The target is an HTH LytTR-type domain-containing protein from Streptococcus.

Target sequence: MQLDIKTVVKKIAFDILILQKERVSVKLKLEKIKNGDEEVIIRYKKMNSTIEEIVNLTSRQKEKLLAKGEKGNTFLWLDDILYCERVDGLVFAYTKNKVYQIFHSLRDLEASYYRLGYVRCSKSMIVNIYKIHYFNSEPYGRIRATMENKEEIIISRKYANRIRTILQERGQDEE

Starting binder: DIRERIERIPNPHLREVAELALGYGLRPALHAFERFFGRPPNDDELAEILAFVDARLEEERARR

The predicted pose of the binder on its target:
């Protein structure tokens, strides 16, 4: 799972609150684990729209984008993308070892996927903040972010304070 | 054949740069190279990238 346990717990608690507002009486059980895959278990008697929203929320962590691959169109998991950048009029998504053209604008990516960690980091780039391994201050108010694959990107001054705040709220360790 | 040459490149990052050069041209390939390797290509590496850009241009001409 790409999200940390605190983020998953906050999302689940919010969704359970929505169930309570719709007068559905459910028990909330939270279990902290040390190892293994995180999971959501929903016990229900009859499917309803509120349960469907919880199912969709957990499933949206596995959302896909249409991309142009070497043998034709393919789908990328949003969780495999480290960052997206506009180069020569096209938008490219960068994964660990591959670069794909995608068809979303940076504006569309930000509007659609901000809650999945897609945050504008420069005029031409959006980063997946859950893929930042470390970050350090740079001159002129910028941030140097080291991605999970060791690539470094520069977060421009205009965006740096917002991104620093988001990273600190996630409990990202400074190392 | 050119695509077979790409498939035989052992380094996955160099293979991807070659695919970008063939599919999109010089700028995206150079940009990806710098992202993957943290430096610009040296003369030999640039010559290989340009060979794939030339192959792209030949394919464009053949379509016209």
């Amino acid at each position: 799972m790409q999200l940390d346990i605190k983020t998953v717990v906050k999302k689940i608690a919010f969704d359970i609150l929505i169930l309570q507002k719709e007068r559905v009486s459910v028990k909330l059980k939270l279990e902290k684990i040390k190892n293994g895959d995180e999971e959501v278990i929903i016990r229900y008697k009859k499917m309803n729209s509120t349960i469907e929203e919880i199912v969709n929320l957990t499933s949206r962590q596995k959302e896909k984008l249409l991309a142009k691959g070497e043998k034709g169109n393919t789908f990328l998991w949003l969780d495999d993308i480290l960052y997206c950048e506009r180069v020569d009029g096209l938008v490219f998504a960068y994964t660990k070892n591959k670069v794909y053209q995608i068809f979303h604008s940076l504006r569309d990516l930000e509007a659609s996927y901000y809650r999945l960690g897609y945050v504008r980091c420069s005029k031409s780039m959006i980063v997946n903040i859950y893929k930042i391994h470390y970050f350090n201050s740079e001159p002129y108010g910028r941030i140097r972010a080291t991605m999970e694959n060791k690539e470094e990107i520069i977060i421009s001054r205009k965006y740096a304070n917002r991104i620093r705040t988001i990273l600190q709220e996630r409990g990202q360790d400074e190392e | 054949d050119i695509r077979e040459r790409i498939e035989r490149i052992p380094n996955p990052h160099l293979r991807e740069v070659a695919e970008l050069a063939l599919g999109y041209g010089l700028r995206p390939a150079l940009h990806a190279f710098e992202r993957f390797f943290g430096r610009p290509p040296n003369d030999d590496e640039l010559a290989e990238i340009l060979a794939f850009v030339d192959a792209r241009l030949e394919e464009e001409r053949a379509r016209r």

Nothing here is measured in a lab: every structure and every outcome is a computer prediction.

Q: Should the binder mutation H13R go into the affinity-maturation round?

A: Yes, it is predicted to boost binding. On the binder's second helix, H13 lies against target N97 and hydrogen-bonds to it and to the backbone of target K96. Arginine makes the same contacts, so they don't explain the gain. H13R is carried forward, and this mutant becomes the reference, the best design so far and the base for the next mutations.

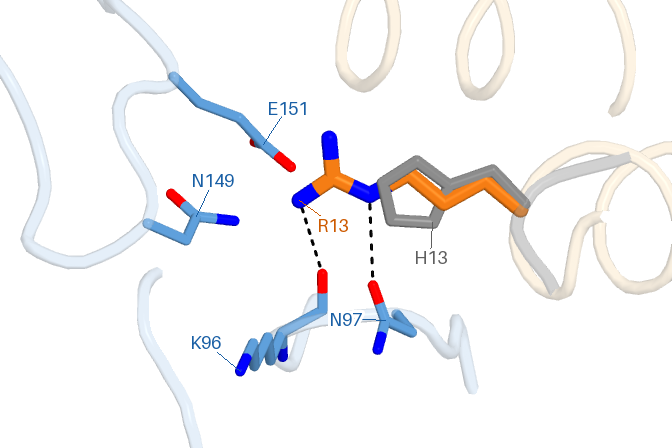
H13R beside target K96 and N97, with the old side chain in gray, the new one in orange and target residues in blue. These views use one predicted model apiece and draw its polar contacts as dashes; a bond that most other predictions lack is treated as absent in the text.

Q: I only have budget for mutants expected to improve binding. Does R13I/R27I qualify?

A: It doesn't; predicted binding drops sharply. Binder R13 hydrogen-bonds to target K96 and N97, while R27, on the binder's third helix, forms a salt bridge with target D88. An isoleucine side chain can do neither job, which may explain why the mutant has no reliable placement on the target. Both arginines stay.

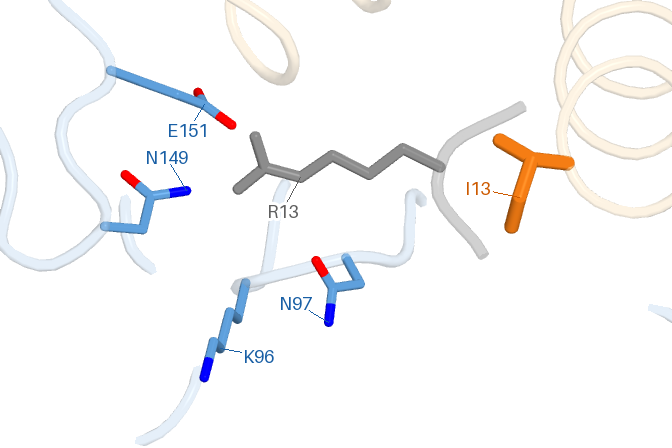
R13I overlaid on the reference pose, near target K96 and N97.

Q: True or false: H31W/R35N is predicted to bind less tightly than the reference.

A: True, far less tightly. On the binder's third helix, H31 rests on target V87, and R35 lies against target Y83 and Y94 while pairing with target E85. Asparagine gives up that reach and charge, and tryptophan adds bulk one turn away. Either change could be why no clear binding mode emerges.

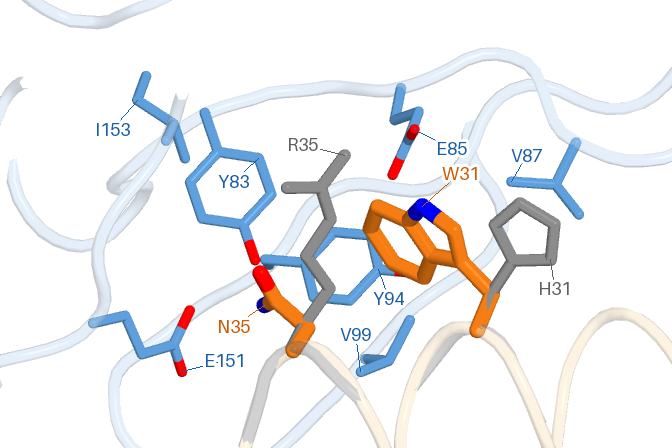
H31W/R35N overlaid on the reference pose, with target Y83, E85, V87 and Y94.

Q: Does E19D/A32L leave predicted binding intact?

A: No, it severely impairs modelled binding, and the binder's position becomes uncertain. E19, on the binder's second helix, sits against the similarly charged target E70, and aspartate shortens the side chain without removing the charge. A32, on the binder's third helix, only grazes target Y94 and V99. There may be too little room there for leucine, though the pair doesn't separate the two effects.

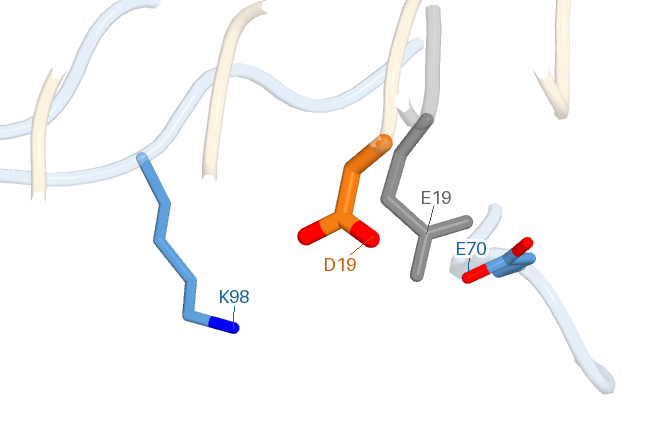
E19D with target E70 and K98.

Q: Is the binder expected to hold the target better with Y24F?

A: No, predicted binding is about the same. Y24, on the binder's second helix, nestles against target L90, F92 and Q101 and hydrogen-bonds to Q101. Phenylalanine loses that bond and trades target L90 for K68 and G69, still touching F92 and Q101. Elsewhere, binder R3 and E19 gain salt bridges to target E70 and K98 respectively, while binder R13 and E16 lose some contact. The hydroxyl looks dispensable, perhaps because these shifts balance out. The reference keeps Y24.

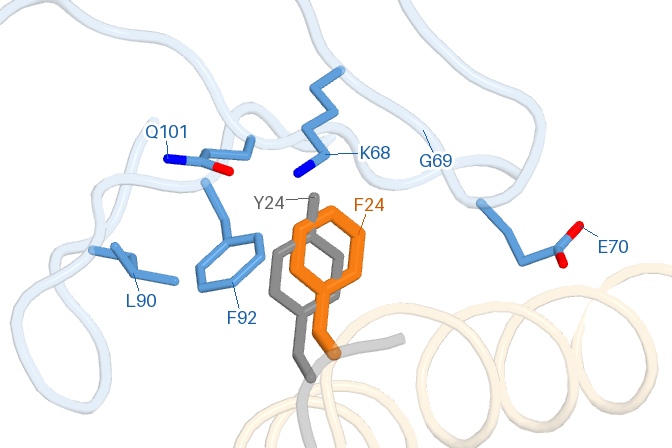
Y24F among target K68, G69, L90, F92 and Q101.

Q: Does A32W/R35H belong in the affinity-maturation round?

A: No, it is predicted to undermine binding badly. Tryptophan puts the largest side chain where binder A32 just brushes target Y94 and V99, and histidine replaces the arginine that pairs with target E85. Crowding at binder position 32 would fit the A32L mutant too, but both come with a second mutation, and neither gives a trustworthy complex to inspect.

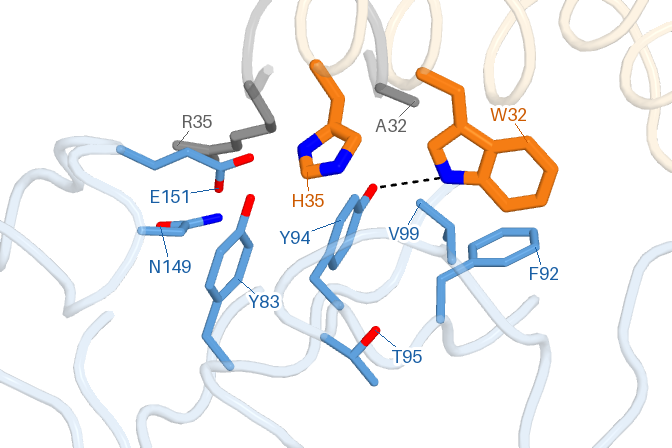
A32W/R35H with target Y83, Y94, V99 and E151.

Q: On a budget reserved for predicted gains, does E16V/F36G qualify?

A: It doesn't; computed binding falls steeply, with no dependable pose. E16, on the binder's second helix, forms a salt bridge with target K98 and hydrogen-bonds to the backbone of target V99. F36, on the binder's third helix, covers target N97, K98 and V99. Valine lacks the carboxylate and glycine has no side chain, so the binder probably loses both its polar and its nonpolar hold on this stretch.

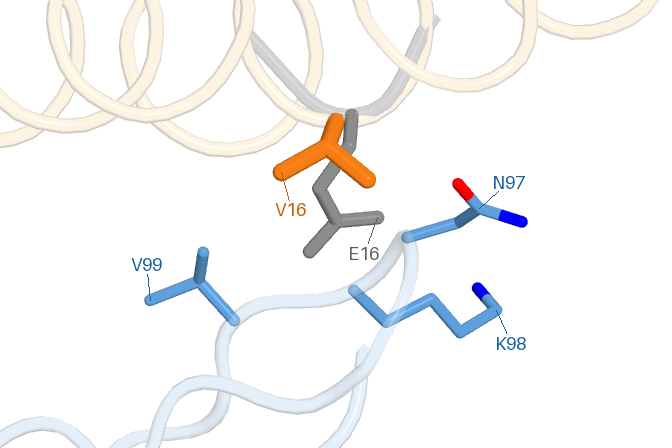
E16V overlaid on the reference pose, beside target N97, K98 and V99.

Q: True or false: R27H has a lower predicted affinity than the reference.

A: False; predicted binding is roughly equal. Binder R27's salt bridge to target D88 gives way to a histidine hydrogen bond, with the ring resting on target V87 and D88. Binder F36 also reaches target E151, while binder R13 and E19 lose some packing. A polar partner seems enough for this target loop, even without a full charge. The reference retains R27.

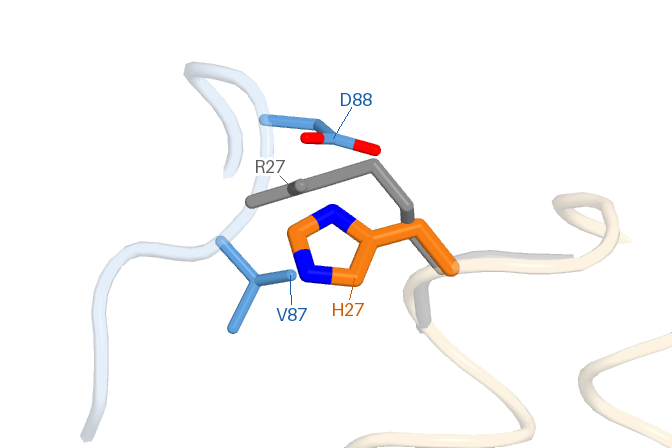
R27H next to target V87 and D88.

Q: Does modelled binding remain intact with F36P?

A: No, predicted binding is greatly weakened, and the binder cannot be placed with confidence. The mutation removes the aromatic ring lying across target N97, K98 and V99. Proline also lacks the backbone NH that a helix uses for hydrogen bonding, so the cause could be lost packing, a distorted third helix or both.

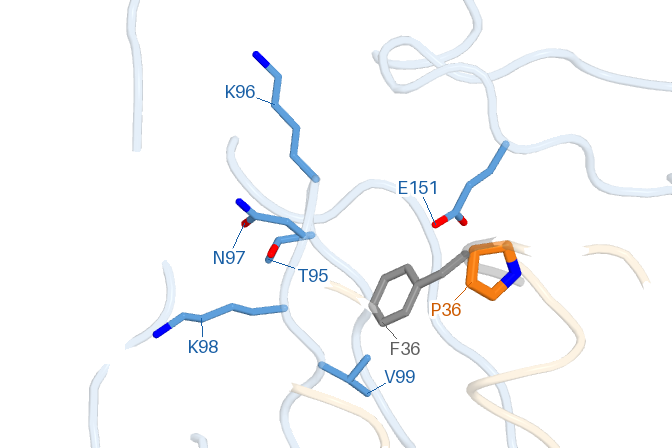
F36P with target N97, K98, V99 and E151.

Q: Is the binder predicted to bind better with L20Y/H31V?

A: No, it is expected to do much worse. L20, on the binder's second helix, makes a hydrophobic contact with target V99, and binder H31 touches target V87. Tyrosine may be too large for the first spot, while valine is shorter than histidine and less comfortable in a helix. The modelled complex is too uncertain to tell which matters.

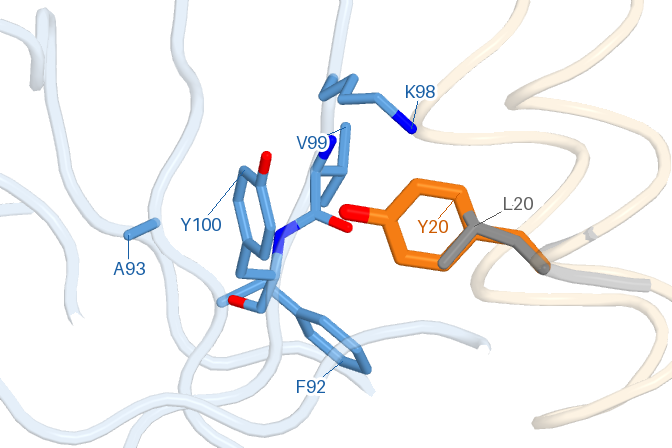
L20Y overlaid on the reference pose, near target F92, V99 and Y100.

Q: Should E16F/R35Y advance to affinity maturation?

A: No, it is computed to undermine binding heavily. Aromatic rings replace the charges that pair binder E16 with target K98 and binder R35 with target E85. Rings can offer packing but cannot form those salt bridges, a plausible reason that no convincing arrangement is found.

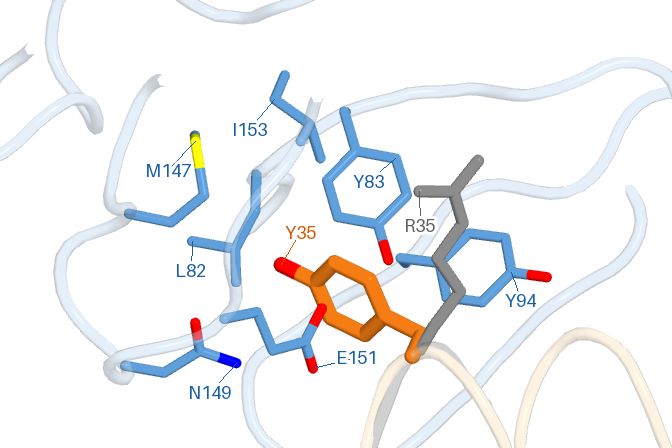
R35Y overlaid on the reference pose, with target Y83, Y94 and E151.

Q: I can only pay for mutants predicted to bind better. Does E16D/Y24I make the cut?

A: It doesn't; expected binding goes far down, and the pose is unresolved. Aspartate keeps binder E16's charge but is a carbon shorter, so it may not reach target K98 and the V99 backbone. Isoleucine removes the flat ring that binder Y24 lays against target L90, F92 and Q101. Either loss might be enough.

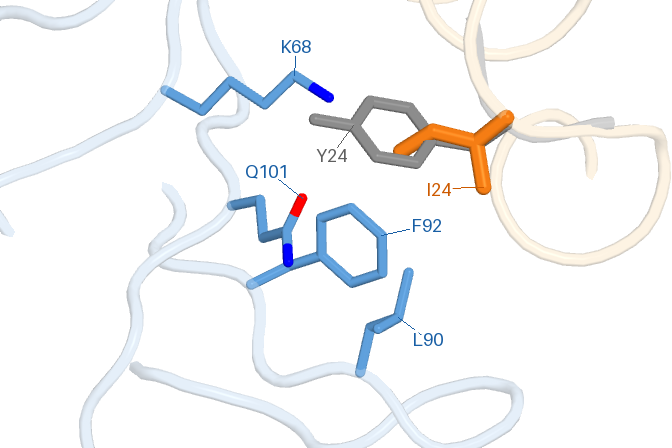
Y24I overlaid on the reference pose, among target L90, F92 and Q101.

Q: True or false: H31R/R35H is modelled as binding less tightly than the reference.

A: False; it is predicted to bind far more tightly. Binder position 31 leaves target V87 and, as arginine, forms a salt bridge with target E85 and a hydrogen bond with target Y83. Binder position 35 gives up its own bridge to E85 but, as histidine, still lies against target Y83 and Y94 and adds hydrogen bonds to target Y83, E151 and the T95 backbone. Binder P28 and A32 also settle against target V87 and V99 respectively.

The mutations appear to cooperate, with arginine taking over the charge pairing while histidine fits the polar groups nearby. Neither is tested alone, so the credit belongs to the pair. Both join H13R in the new reference.

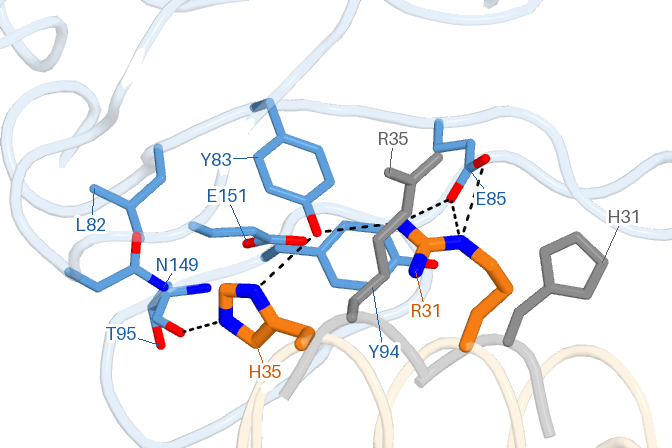
H31R/R35H with target Y83, E85, Y94, T95 and E151.

Q: Does L20G/Y24I leave computed binding intact?

A: No, predicted binding suffers greatly, and no reliable pose remains. Glycine removes binder L20's contact with target V99 and may loosen the helix, while isoleucine again takes away the ring facing target L90, F92 and Q101. Together they probably strip much of the hydrophobic contact from the binder's second helix.

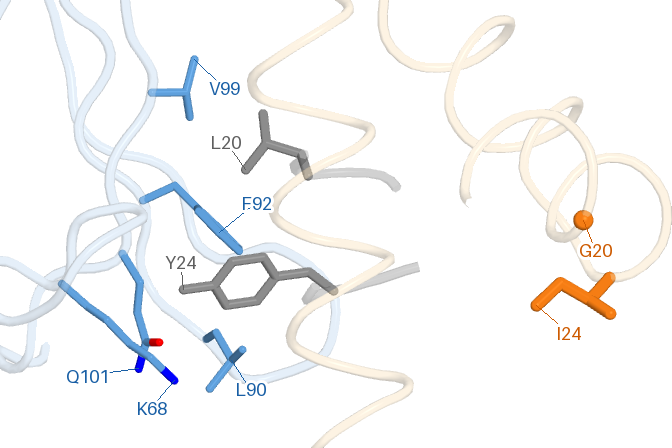
L20G/Y24I overlaid on the reference pose, with target L90, F92, V99 and Q101.

Q: Does Y24E give better predicted binding?

A: No, modelled binding is far worse. The binder adopts a different pose, in which E24 makes no consistent contact with the target. A charged carboxylate is likely a poor substitute for a ring beside the nonpolar target L90 and F92. Since phenylalanine is tolerated here, this single mutation points to the ring as the useful part of Y24.

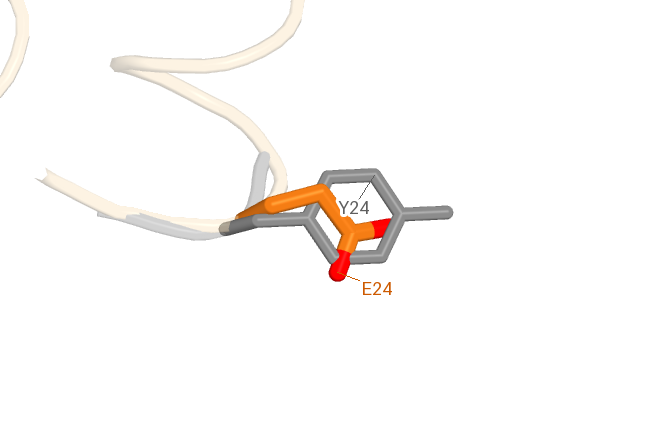
Y24E, with the reference binder overlaid on the mutant's pose and no target residue near enough to draw.

Q: Should R13H/E19R go into the affinity-maturation round?

A: Yes, it is expected to strengthen binding. Binder E19 sits near the like-charged target E70, and arginine turns that mismatch into a salt bridge. Binder position 13 returns to histidine, keeping its hydrogen bond to target N97 but losing the one to the K96 backbone. Binder A32 also eases off target V99, and E7, on the binder's first helix, comes near target E70. The charge reversal is an appealing explanation, but no mutant isolates it. Both mutations are carried forward.

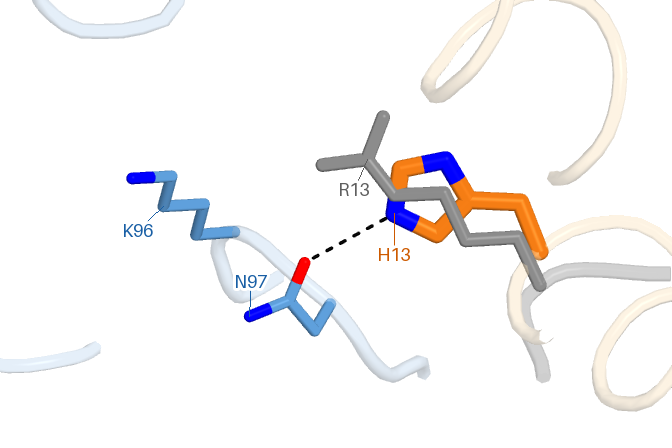
R13H beside target K96 and N97.

The best design overall is E19R/H31R/R35H relative to the start. Its interface is confidently modelled, and it is predicted to bind far better than the starting binder.

Final binder: DIRERIERIPNPHLREVARLALGYGLRPALRAFEHFFGRPPNDDELAEILAFVDARLEEERARR

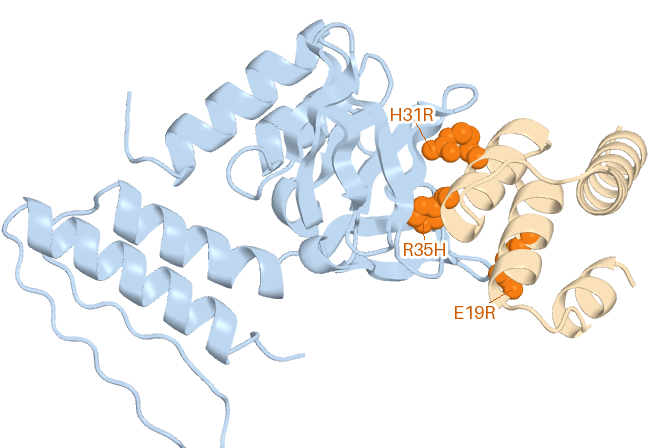
The final complex, with the target in pale blue, the binder in pale orange and the side chains of E19R/H31R/R35H as orange spheres.

The predictions favor a binder whose second and third helices combine nonpolar packing with well-matched polar groups. For packing, they favor leucine at binder position 20 against target V99, an aromatic ring at 24 against target F92 and Q101, and phenylalanine at 36 across target N97 to V99. Binder P28, never varied, rests on target V87 and F92.

For the target's acidic residues, they favor arginine at binder position 19 facing E70, arginine or histidine at 27 facing D88, and the combination of arginine at 31 and histidine at 35 around E85, E151 and nearby Y83. Binder position 16 appears best left as glutamate, reaching target K98 and the V99 backbone, and position 13 suits histidine or arginine, either of which hydrogen-bonds to target N97.

The clearest things to avoid in the binder are glutamate at 24 and proline at 36. With less certainty, because the evidence comes from paired mutations, the predictions also disfavor bulk at 32, a much larger or smaller residue at 20, an acid at 19, and hydrophobic replacements for the polar side chains at 13, 16, 27 and 31.